Binding a Dyella fasciclin domain with a minibinder

A protein surface that mixes aromatic rings with acidic and basic side chains poses a chemical problem: a binder must cover the greasy parts while compensating the polar groups it strips of water. The target here, a fasciclin domain-containing protein from Dyella, offers such a surface to a minibinder of 93 residues.

Target sequence: MITQVNNHKSHYTLVDLIDSSGPFTILRRALDIAGLSVMLSASGPYTLFAPNDRAFAKLPKGTVEHWLRAENRSDLLSVLKYHIFPGLASSADVGTMSHPKMLQGQATFITKEGDRIRIDGSNLIGVDMVSSNGVIHMIDTVMQPWHE

Starting binder sequence: DEWIKYRLLVILSTENEKKELKADFYYNPDKKQAYLEFPDNDYNFKVRQLDDDNTYRATRYNEYFYFKFEDKDGLKGEAYSPDGKTKYEFEVL

Structure prediction before any mutation:
């Protein structure tokens, strides 16, 4: 009998990590509704700057409800892609960046002060959650792209 | 294309309270953009420098305010919250 003892890391995609850590319940639902869960399960590598549920709670009332409506799918998709860097970036890599271009198309702004790393002013509060197809860094606020 | 960092003292005044905060202002004159970050709390603003080069619009989610700086060396300005109940005074440290 062949056990899969050394396969559990290779089975853990970014989506699997979102499901098993966090809590990232709002993020997970948003990714499903936007149609990004397949990409994060199968493709890569990506670096996800993942707002936890407390980060979403800091948004103005009604913001999440607005994004989850079908007519606002493009806004939701834009915000979610703004949290995804197309490439593998450990926390050490992120600390050397200044304006990484996100999957959404705009650059975020990285600052570092001592051991504190911020992306668009959001703090990285949990780092280097490695999966088979990328890495997750937890952030404490939801980022938004520049308005066009 | 260069981001210039300023450290600011921000004095926040309400009807019953006066509070000092530190902020970081990261400004790019070529892009006419800035980031205003308060490292001790969750307040972070994206800032656009307007066409008159003297007025700035700070935005955080659905909140916004306008402010002006009087000169580069003494970056000093003031703003009010949209409801008018909070005054912000800032100057470079």
């Amino acid at each position: 009998m062949i056990t899969q003892v050394n396969n559990h890391k290779s089975h853990y995609t970014l989506v699997d990590l979102i499901d098993s850590s966090g809590p990232f319940t709002i993020l997970r639902r948003a990714l499903d509704i936007a149609g990004l869960s397949v990409m994060l399960s199968a493709s890569g590598p990506y670096t996800l700057f993942a707002p936890n549920d407390r980060a979403f709670a800091k948004l103005p009332k009604g913001t999440v409800e607005h994004w989850l409506r079908a007519e606002n799918r493009s806004d939701l998709l834009s915000v979610l892609k703004y949290h995804i860097f197309p490439g593998l970036a450990s926390s050490a890599d992120v600390g050397t960046m200044s304006h990484p271009k996100m999957l959404q198309g705009q650059a975020t702004f990285i600052t570092k002060e001592g051991d504190r790393i911020r992306i668009d002013g959001s703090n990285l509060i949990g780092v280097d959650m490695v999966s088979s197809n990328g890495v997750i860094h937890m952030i404490d606020t939801v980022m938004q792209p520049w308005h066009e | 294309d260069e981001w210039i960092k300023y450290r600011l003292l921000v004095i926040l005044s309400t009807e019953n309270e006066k509070k000092e905060l530190k902020a970081d202002f990261y400004y790019n004159p070529d892009k006419k953009q800035a980031y205003l970050e308060f490292p001790d709390n969750d307040y972070n603003f994206k800032v656009r420098q307007l066409d008159d080069d003297n007025t700035y619009r700070a935005t955080r989610y659905n909140e916004y305010f306008y402010f002006k700086f009087e000169d580069k060396d003494g970056l000093k300005g003031e703003a009010y919250s949209p409801d008018g109940k909070t005054k912000y005074e800032f100057e470079v440290l």

All structures and binding effects here are model predictions, and experiments might show something different.

The starting binder meets the target with four strands and nearby loops, reaching from target Phe109 and Trp146 to target Lys58 and Pro60. Each round makes two substitutions in the baseline, the best design so far, so an outcome belongs to the pair. Substituted residues are always the binder's.

Round 1. Against the starting baseline, arginine in place of Gln33 with lysine in place of Tyr43 is predicted to make a better binder. On strand 3, arginine rests against target Trp146 as glutamine does, while position 43 on strand 4 has no lasting contact either way. Binder Tyr61 gains packing with target Trp67 and a backbone hydrogen bond to target Gln144. A cation beside the tryptophan ring may help, though its share cannot be separated. Both substitutions enter the baseline.

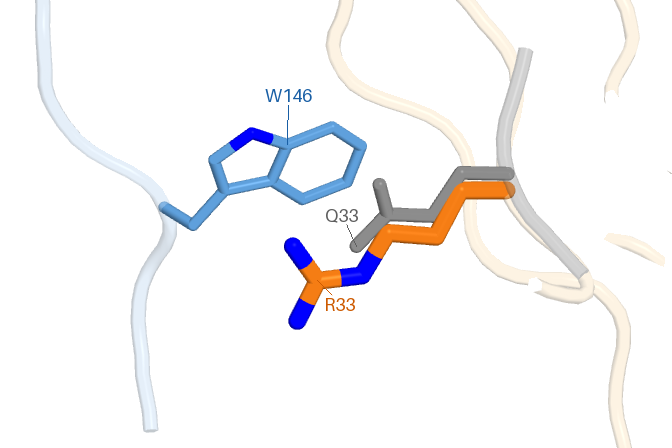
Arginine in place of Gln33 beside target Trp146, with the old side chain gray, the new one orange and the target blue. These views use one predicted model apiece and draw its polar contacts as dashes; the description keeps to bonds found in a majority of the models.

Round 2. Grafting glutamate in place of Lys46 and leucine in place of Tyr61 onto the baseline greatly loosens its predicted grip. Lys46, on strand 4, forms a salt bridge with target Asp120, hydrogen-bonds to target Tyr82 and the Gln144 backbone, and lies against target Trp146. Tyr61 covers target Leu59 and Pro60 from a loop. The variant cannot be placed reliably, but an acid facing Asp120 would plausibly be repelled. The baseline stands.

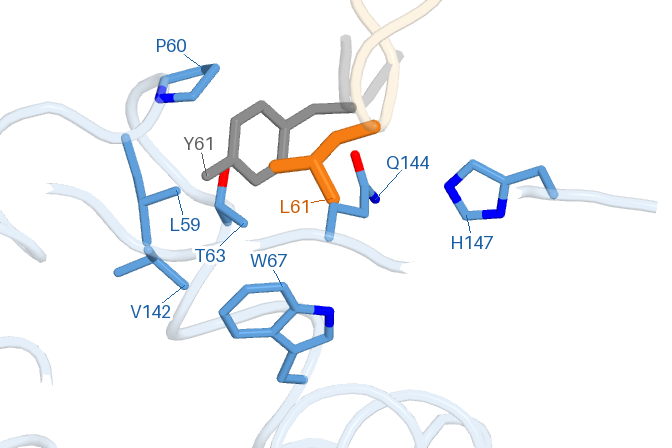
Leucine in place of Tyr61, overlaid on the baseline pose near target Leu59, Pro60, Trp67 and Gln144.

Round 3. The computed outcome of histidine in place of Tyr35 and arginine in place of Lys46 is a strongly destabilized complex. Tyr35, on strand 3, spans target Phe109 and Trp146, and the variant has no dependable pose for comparison. Histidine may cover those rings poorly, or arginine may keep the charge yet misfit the lysine's site. Neither is kept.

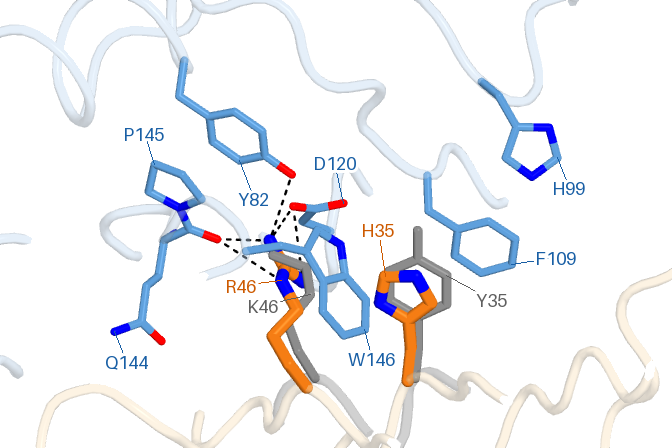
Arginine in place of Lys46 and histidine in place of Tyr35, with target Tyr82, Phe109, Asp120 and Trp146.

Round 4. Isoleucine in place of Pro39 with alanine in place of Asn44 is predicted to bind better than the baseline. The loop proline grazes target Arg118, and isoleucine grazes target Arg116 too. On strand 4, alanine stays against target Gly121 but gives up asparagine's hydrogen bond to its backbone. Binder Tyr35, Glu37 and the Phe38 backbone gain hydrogen bonds to target Trp146, Thr111 and Arg118 respectively, while losses include binder Lys5's salt bridge to target Glu113. The sheet may be settling into a better fit. Both substitutions are carried forward.

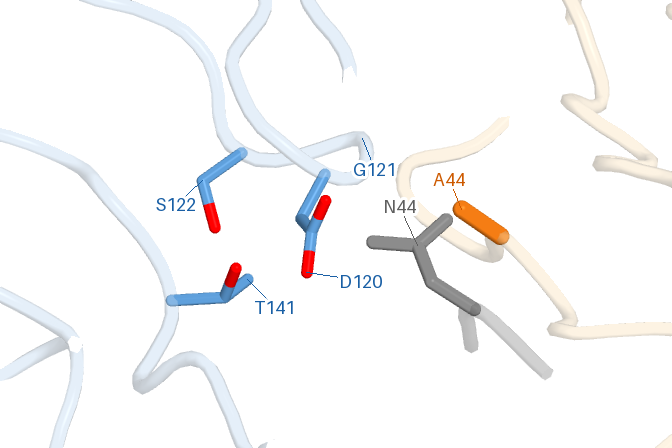
Alanine in place of Asn44, with target Asp120, Gly121, Ser122 and Thr141.

Round 5. Adding lysine in place of Arg48 and asparagine in place of Tyr61 sharply weakens the modelled grip. On strand 4, lysine retains arginine's contacts with target Trp146 and the His147 backbone but lacks its salt bridge to target Glu148. Asparagine touches target Pro60 and hydrogen-bonds to Gln144, yet loses target Leu59 and the Val142 backbone. Both replacements may simply be too short, and both are dropped.

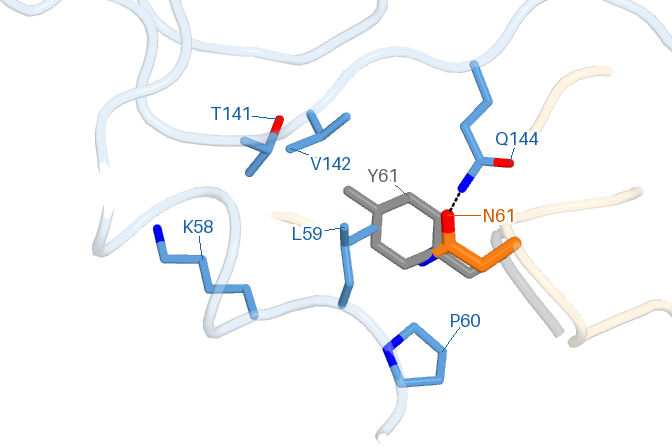
Asparagine in place of Tyr61, with target Leu59, Pro60, Val142 and Gln144.

Round 6. Glutamate in place of Asp42 and serine in place of Lys46 are expected to destabilize the complex severely. In the baseline, loop residue Asp42 pairs with target Lys58 while sitting near the like charge of target Asp140. No trustworthy pose emerges for the variant. Serine probably cannot reach the partners of Lys46, though the longer acid may also contribute. The baseline is unchanged.

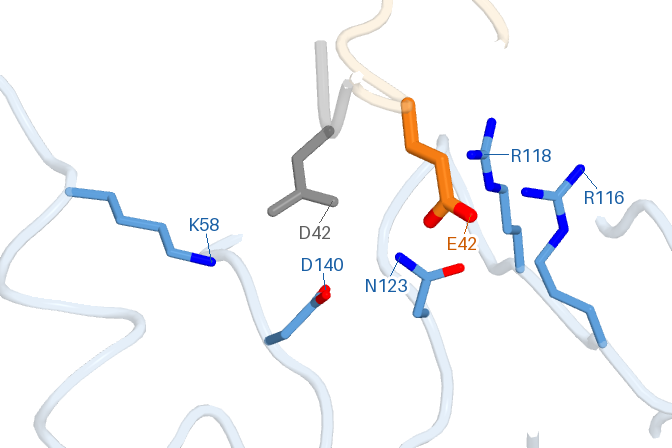
Glutamate in place of Asp42, overlaid on the baseline pose near target Lys58, Arg118 and Asp140.

Round 7. Against the baseline, phenylalanine in place of Tyr26 with aspartate in place of Phe38 is predicted to make a poorer binder. On strand 2, the ring still covers target Phe109 and Thr111 without its hydroxyl. On strand 3, position 38 loses its backbone hydrogen bond to target Arg118, and binder Ala44 leaves target Gly121. Aspartate, a poor strand former, may disturb the local backbone. The pair is set aside.

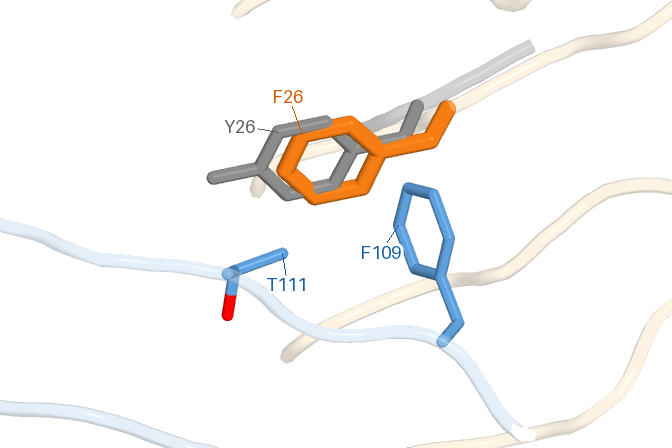
Phenylalanine in place of Tyr26, with target Phe109 and Thr111.

Round 8. Grafting on glutamate in place of Tyr26 and valine in place of Arg48 greatly loosens the predicted hold. Glutamate trades packing on target Phe109 and Thr111 for a hydrogen bond to target His99. Valine still touches target Trp146 but forfeits the polar links to target His147 and Glu148. Binder Trp3 also leaves Phe109, suggesting that the new bond poorly repays the lost coverage. Neither substitution stays.

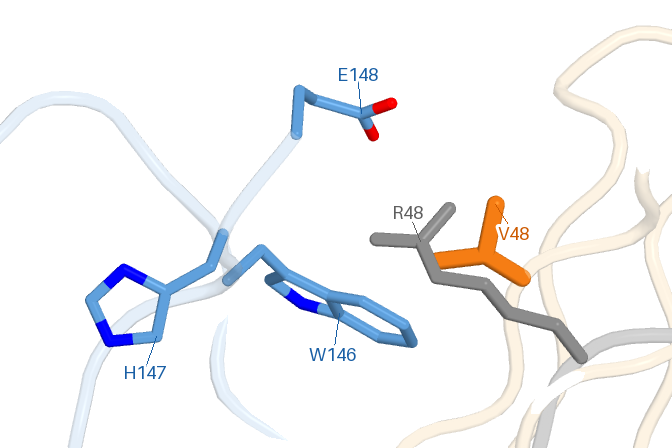
Valine in place of Arg48, with target Trp146, His147 and Glu148.

Round 9. The modelled outcome of lysine in place of Tyr35 and glutamine in place of Glu37 is a far less stable complex. In the baseline, Tyr35 lies against target Phe109 and Trp146, while Glu37, on the same strand, bonds to target Thr111 and pairs with target Arg118. The variant's placement is uncertain, but removing a ring and an acid while adding positive charge near Arg118 could be costly. The baseline holds.

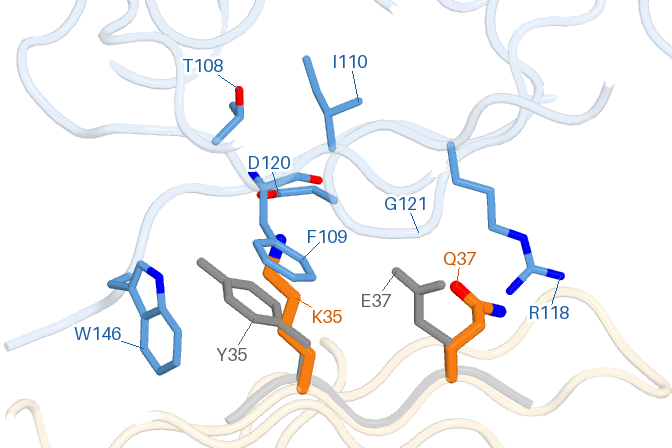
Lysine in place of Tyr35 and glutamine in place of Glu37, overlaid on the baseline pose near target Phe109, Arg118 and Trp146.

Round 10. Phenylalanine in place of Tyr35 with lysine in place of Gly74 is predicted to give a better binder. The ring keeps target Phe109 and now lies against target Asp120, giving up its packing and hydrogen bond with target Trp146. Loop position 74 has no stable contact before or after. Binder Ile39 and Asn41 gain backbone hydrogen bonds to target Arg116 and Arg118 respectively, which may outweigh the loss of binder Glu37's salt bridge and Ala44's packing. Both substitutions join the baseline.

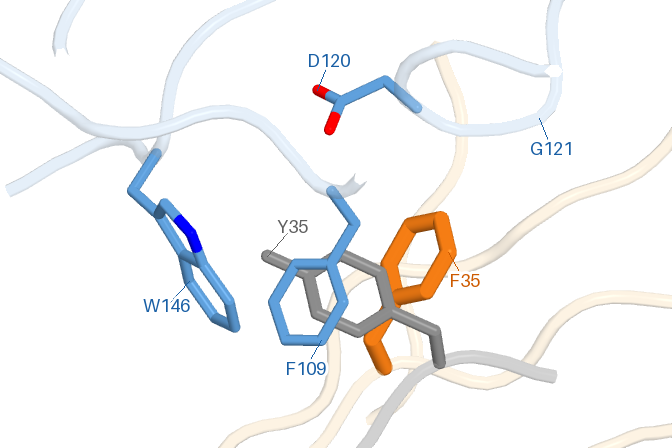
Phenylalanine in place of Tyr35, with target Phe109, Asp120, Gly121 and Trp146.

Round 11. Introducing lysine in place of Arg48 and valine in place of Glu63 greatly weakens the computed grip. Arg48 engages target His147 and Glu148, whereas Glu63, on strand 6, has no persistent target partner. Without a reliable pose, the cause remains open: lysine may lack the reach, as round 5 suggests, or valine may affect the binder's own sheet. Both are discarded.

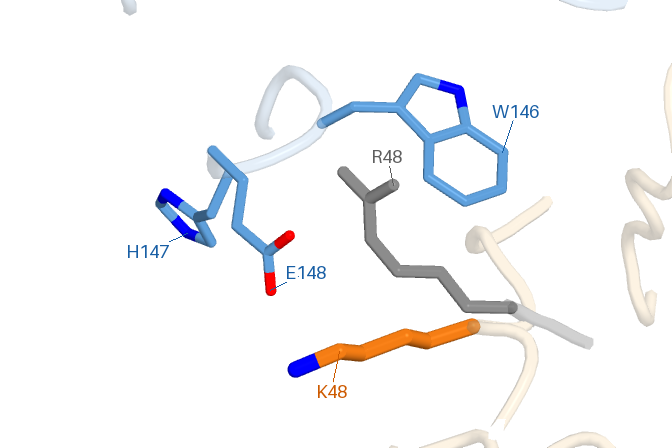
Lysine in place of Arg48, overlaid on the baseline pose near target Trp146, His147 and Glu148.

Round 12. Aspartate in place of Glu37 and glycine in place of Phe65 strongly destabilize the predicted complex. Aspartate keeps the hydrogen bond to target Thr111 and restores a salt bridge to target Arg118, but binder Phe38 and Asn41 lose their backbone bonds to that arginine. Position 65, on strand 6, has no lasting target contact in either form, so glycine may instead undermine the binder's fold. The baseline remains.

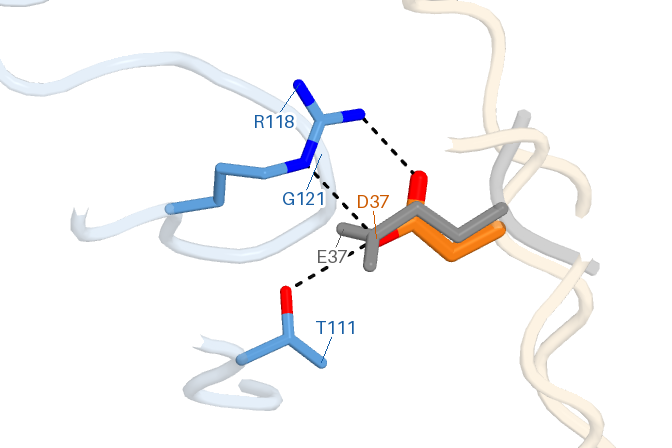
Aspartate in place of Glu37, with target Thr111, Arg118 and Gly121.

Round 13. Against the baseline, tyrosine in place of Phe35 with histidine in place of Lys46 is predicted to make a much poorer binder. Tyrosine returns to target Trp146. Histidine hydrogen-bonds to target Asp120 but lacks the salt bridge and the bonds to target Tyr82 and Gln144. Binder Phe38 and Ile39 also lose their backbone bonds. Since earlier baselines accommodate tyrosine, histidine seems the likelier cause. Neither is retained.

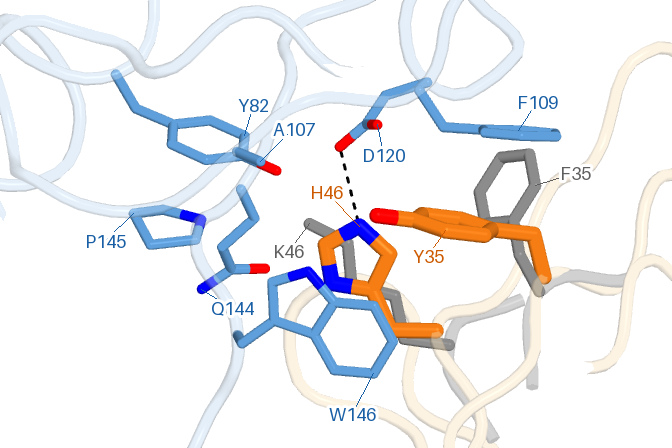
Histidine in place of Lys46 and tyrosine in place of Phe35, with target Tyr82, Phe109, Asp120 and Trp146.

Round 14. Grafting on leucine in place of Ile39 and serine in place of Asp42 loosens the predicted grip. Leucine only brushes target Glu113 and Arg118, without the backbone bond to target Arg116. Serine exchanges the salt bridge with target Lys58 and packing on target Thr141 for a hydrogen bond to target Asn123. Binder Asn41 also releases Arg118, so the loop appears less well anchored. The baseline stays.

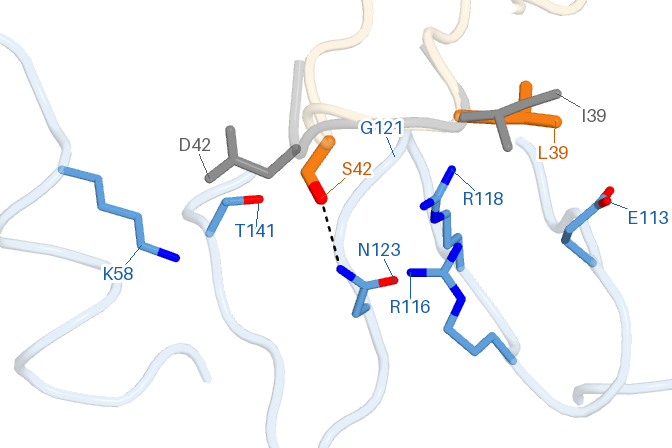
Serine in place of Asp42 and leucine in place of Ile39, with target Lys58, Arg116, Arg118 and Asn123.

Round 15. The expected outcome of tryptophan in place of Val47 and phenylalanine in place of Arg48 is a much less stable complex. Val47, on strand 4, only skims target Trp146, while Arg48 bonds to target His147 and Glu148. The variant finds no convincing pose. Phenylalanine cannot supply those polar bonds, and tryptophan may crowd its neighbours. Neither goes forward.

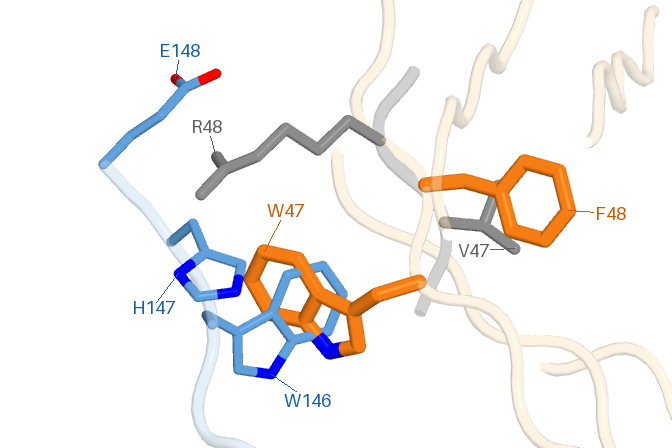
Tryptophan in place of Val47 and phenylalanine in place of Arg48, overlaid on the baseline pose near target Trp146, His147 and Glu148.

Round 16. Asparagine in place of Ala34 with threonine in place of Asn62 is predicted to bind far more poorly than the baseline. Position 34, on strand 3, stays at the fringe of the interface, and loop position 62 still touches target Pro60, so local contacts do not explain the result. Elsewhere, binder Glu37 regains its salt bridge, but Arg7, Phe38 and Ile39 lose their links to target Glu113, Arg118 and Arg116, perhaps through a shift of the sheet. The pair is dropped.

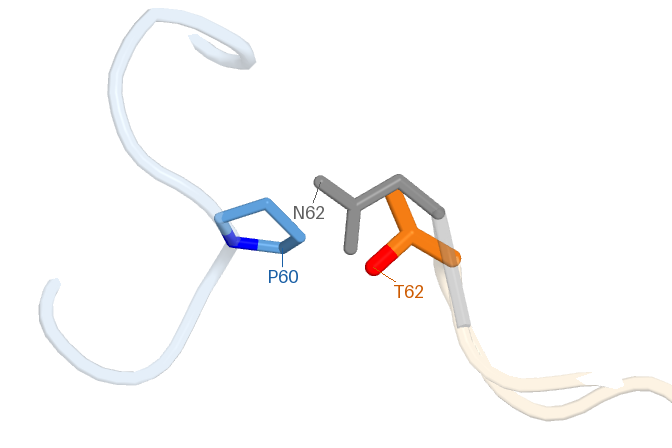
Threonine in place of Asn62, beside target Pro60.

Round 17. Adding arginine in place of Phe35 and lysine in place of Ala44 greatly loosens the modelled hold. Phe35 rests on target Phe109 and Asp120, and Ala44 lightly touches target Asp120 and Gly121. The variant cannot be positioned with confidence, but two long cations may not fit here, even beside an acid. The baseline is kept.

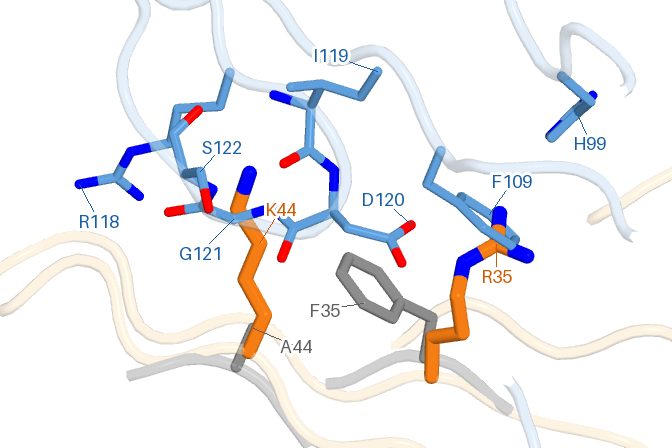
Arginine in place of Phe35 and lysine in place of Ala44, overlaid on the baseline pose near target Phe109, Asp120 and Gly121.

Round 18. Tryptophan in place of Phe38 and arginine in place of Lys46 are computed to destabilize the complex severely. In the baseline, the Phe38 backbone bonds to target Arg118, and Lys46 links target Tyr82, Asp120 and Gln144. As in round 3, no reliable pose results. Arginine's broad, flat tip may misfit a site suited to a compact ammonium group, though tryptophan could share the blame. Neither is adopted.

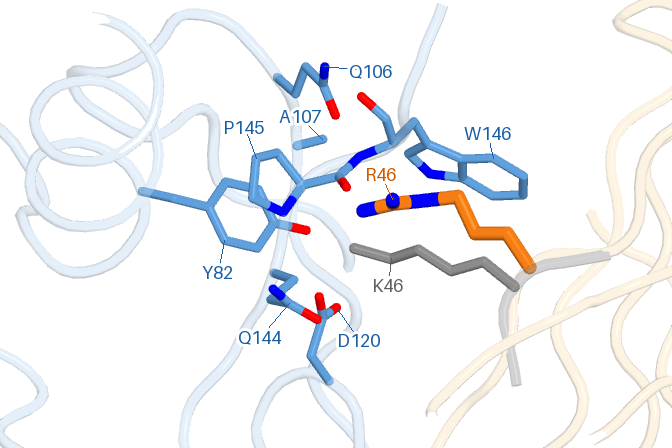
Arginine in place of Lys46, overlaid on the baseline pose near target Tyr82, Asp120, Gln144 and Trp146.

The best design overall is the baseline from round 10, carrying Arg33, Phe35, Ile39, Lys43, Ala44 and Lys74. It is predicted to bind far better than the starting design, and its interface is modelled with confidence.

Final binder sequence: DEWIKYRLLVILSTENEKKELKADFYYNPDKKRAFLEFIDNDKAFKVRQLDDDNTYRATRYNEYFYFKFEDKDKLKGEAYSPDGKTKYEFEVL

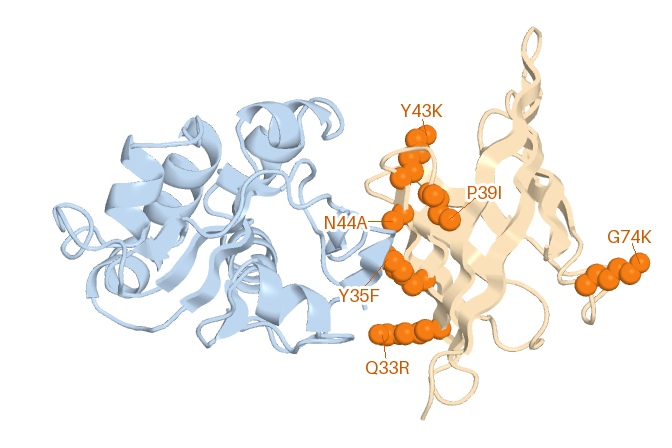
The final complex, with the target pale blue, the binder pale orange and the side chains that differ from the start as orange spheres.

The predictions favor a binder with lysine at position 46, joining target Tyr82, Asp120 and Gln144, and arginine at 48, reaching target His147 and Glu148. Every variant that alters either fares far worse, even when the charge is preserved, although each also carries a second substitution. They also favor aromatic cover: binder Trp3, Tyr26 and Phe35 around target Phe109, and binder Tyr61 over target Leu59 and Pro60. Position 35 accommodates phenylalanine or tyrosine, and arginine at 33 suits target Trp146.

Near target Arg116 and Arg118, the favored arrangement uses backbone hydrogen bonds from binder Phe38, Ile39 and Asn41, flanked by glutamate at 37 for target Thr111, aspartate at 42 for target Lys58, and a small residue at 44. The predictions argue against replacing the interface rings with charged or smaller side chains, putting glycine or aspartate in place of the strand phenylalanines, and assuming that an added salt bridge makes up for lost backbone bonds.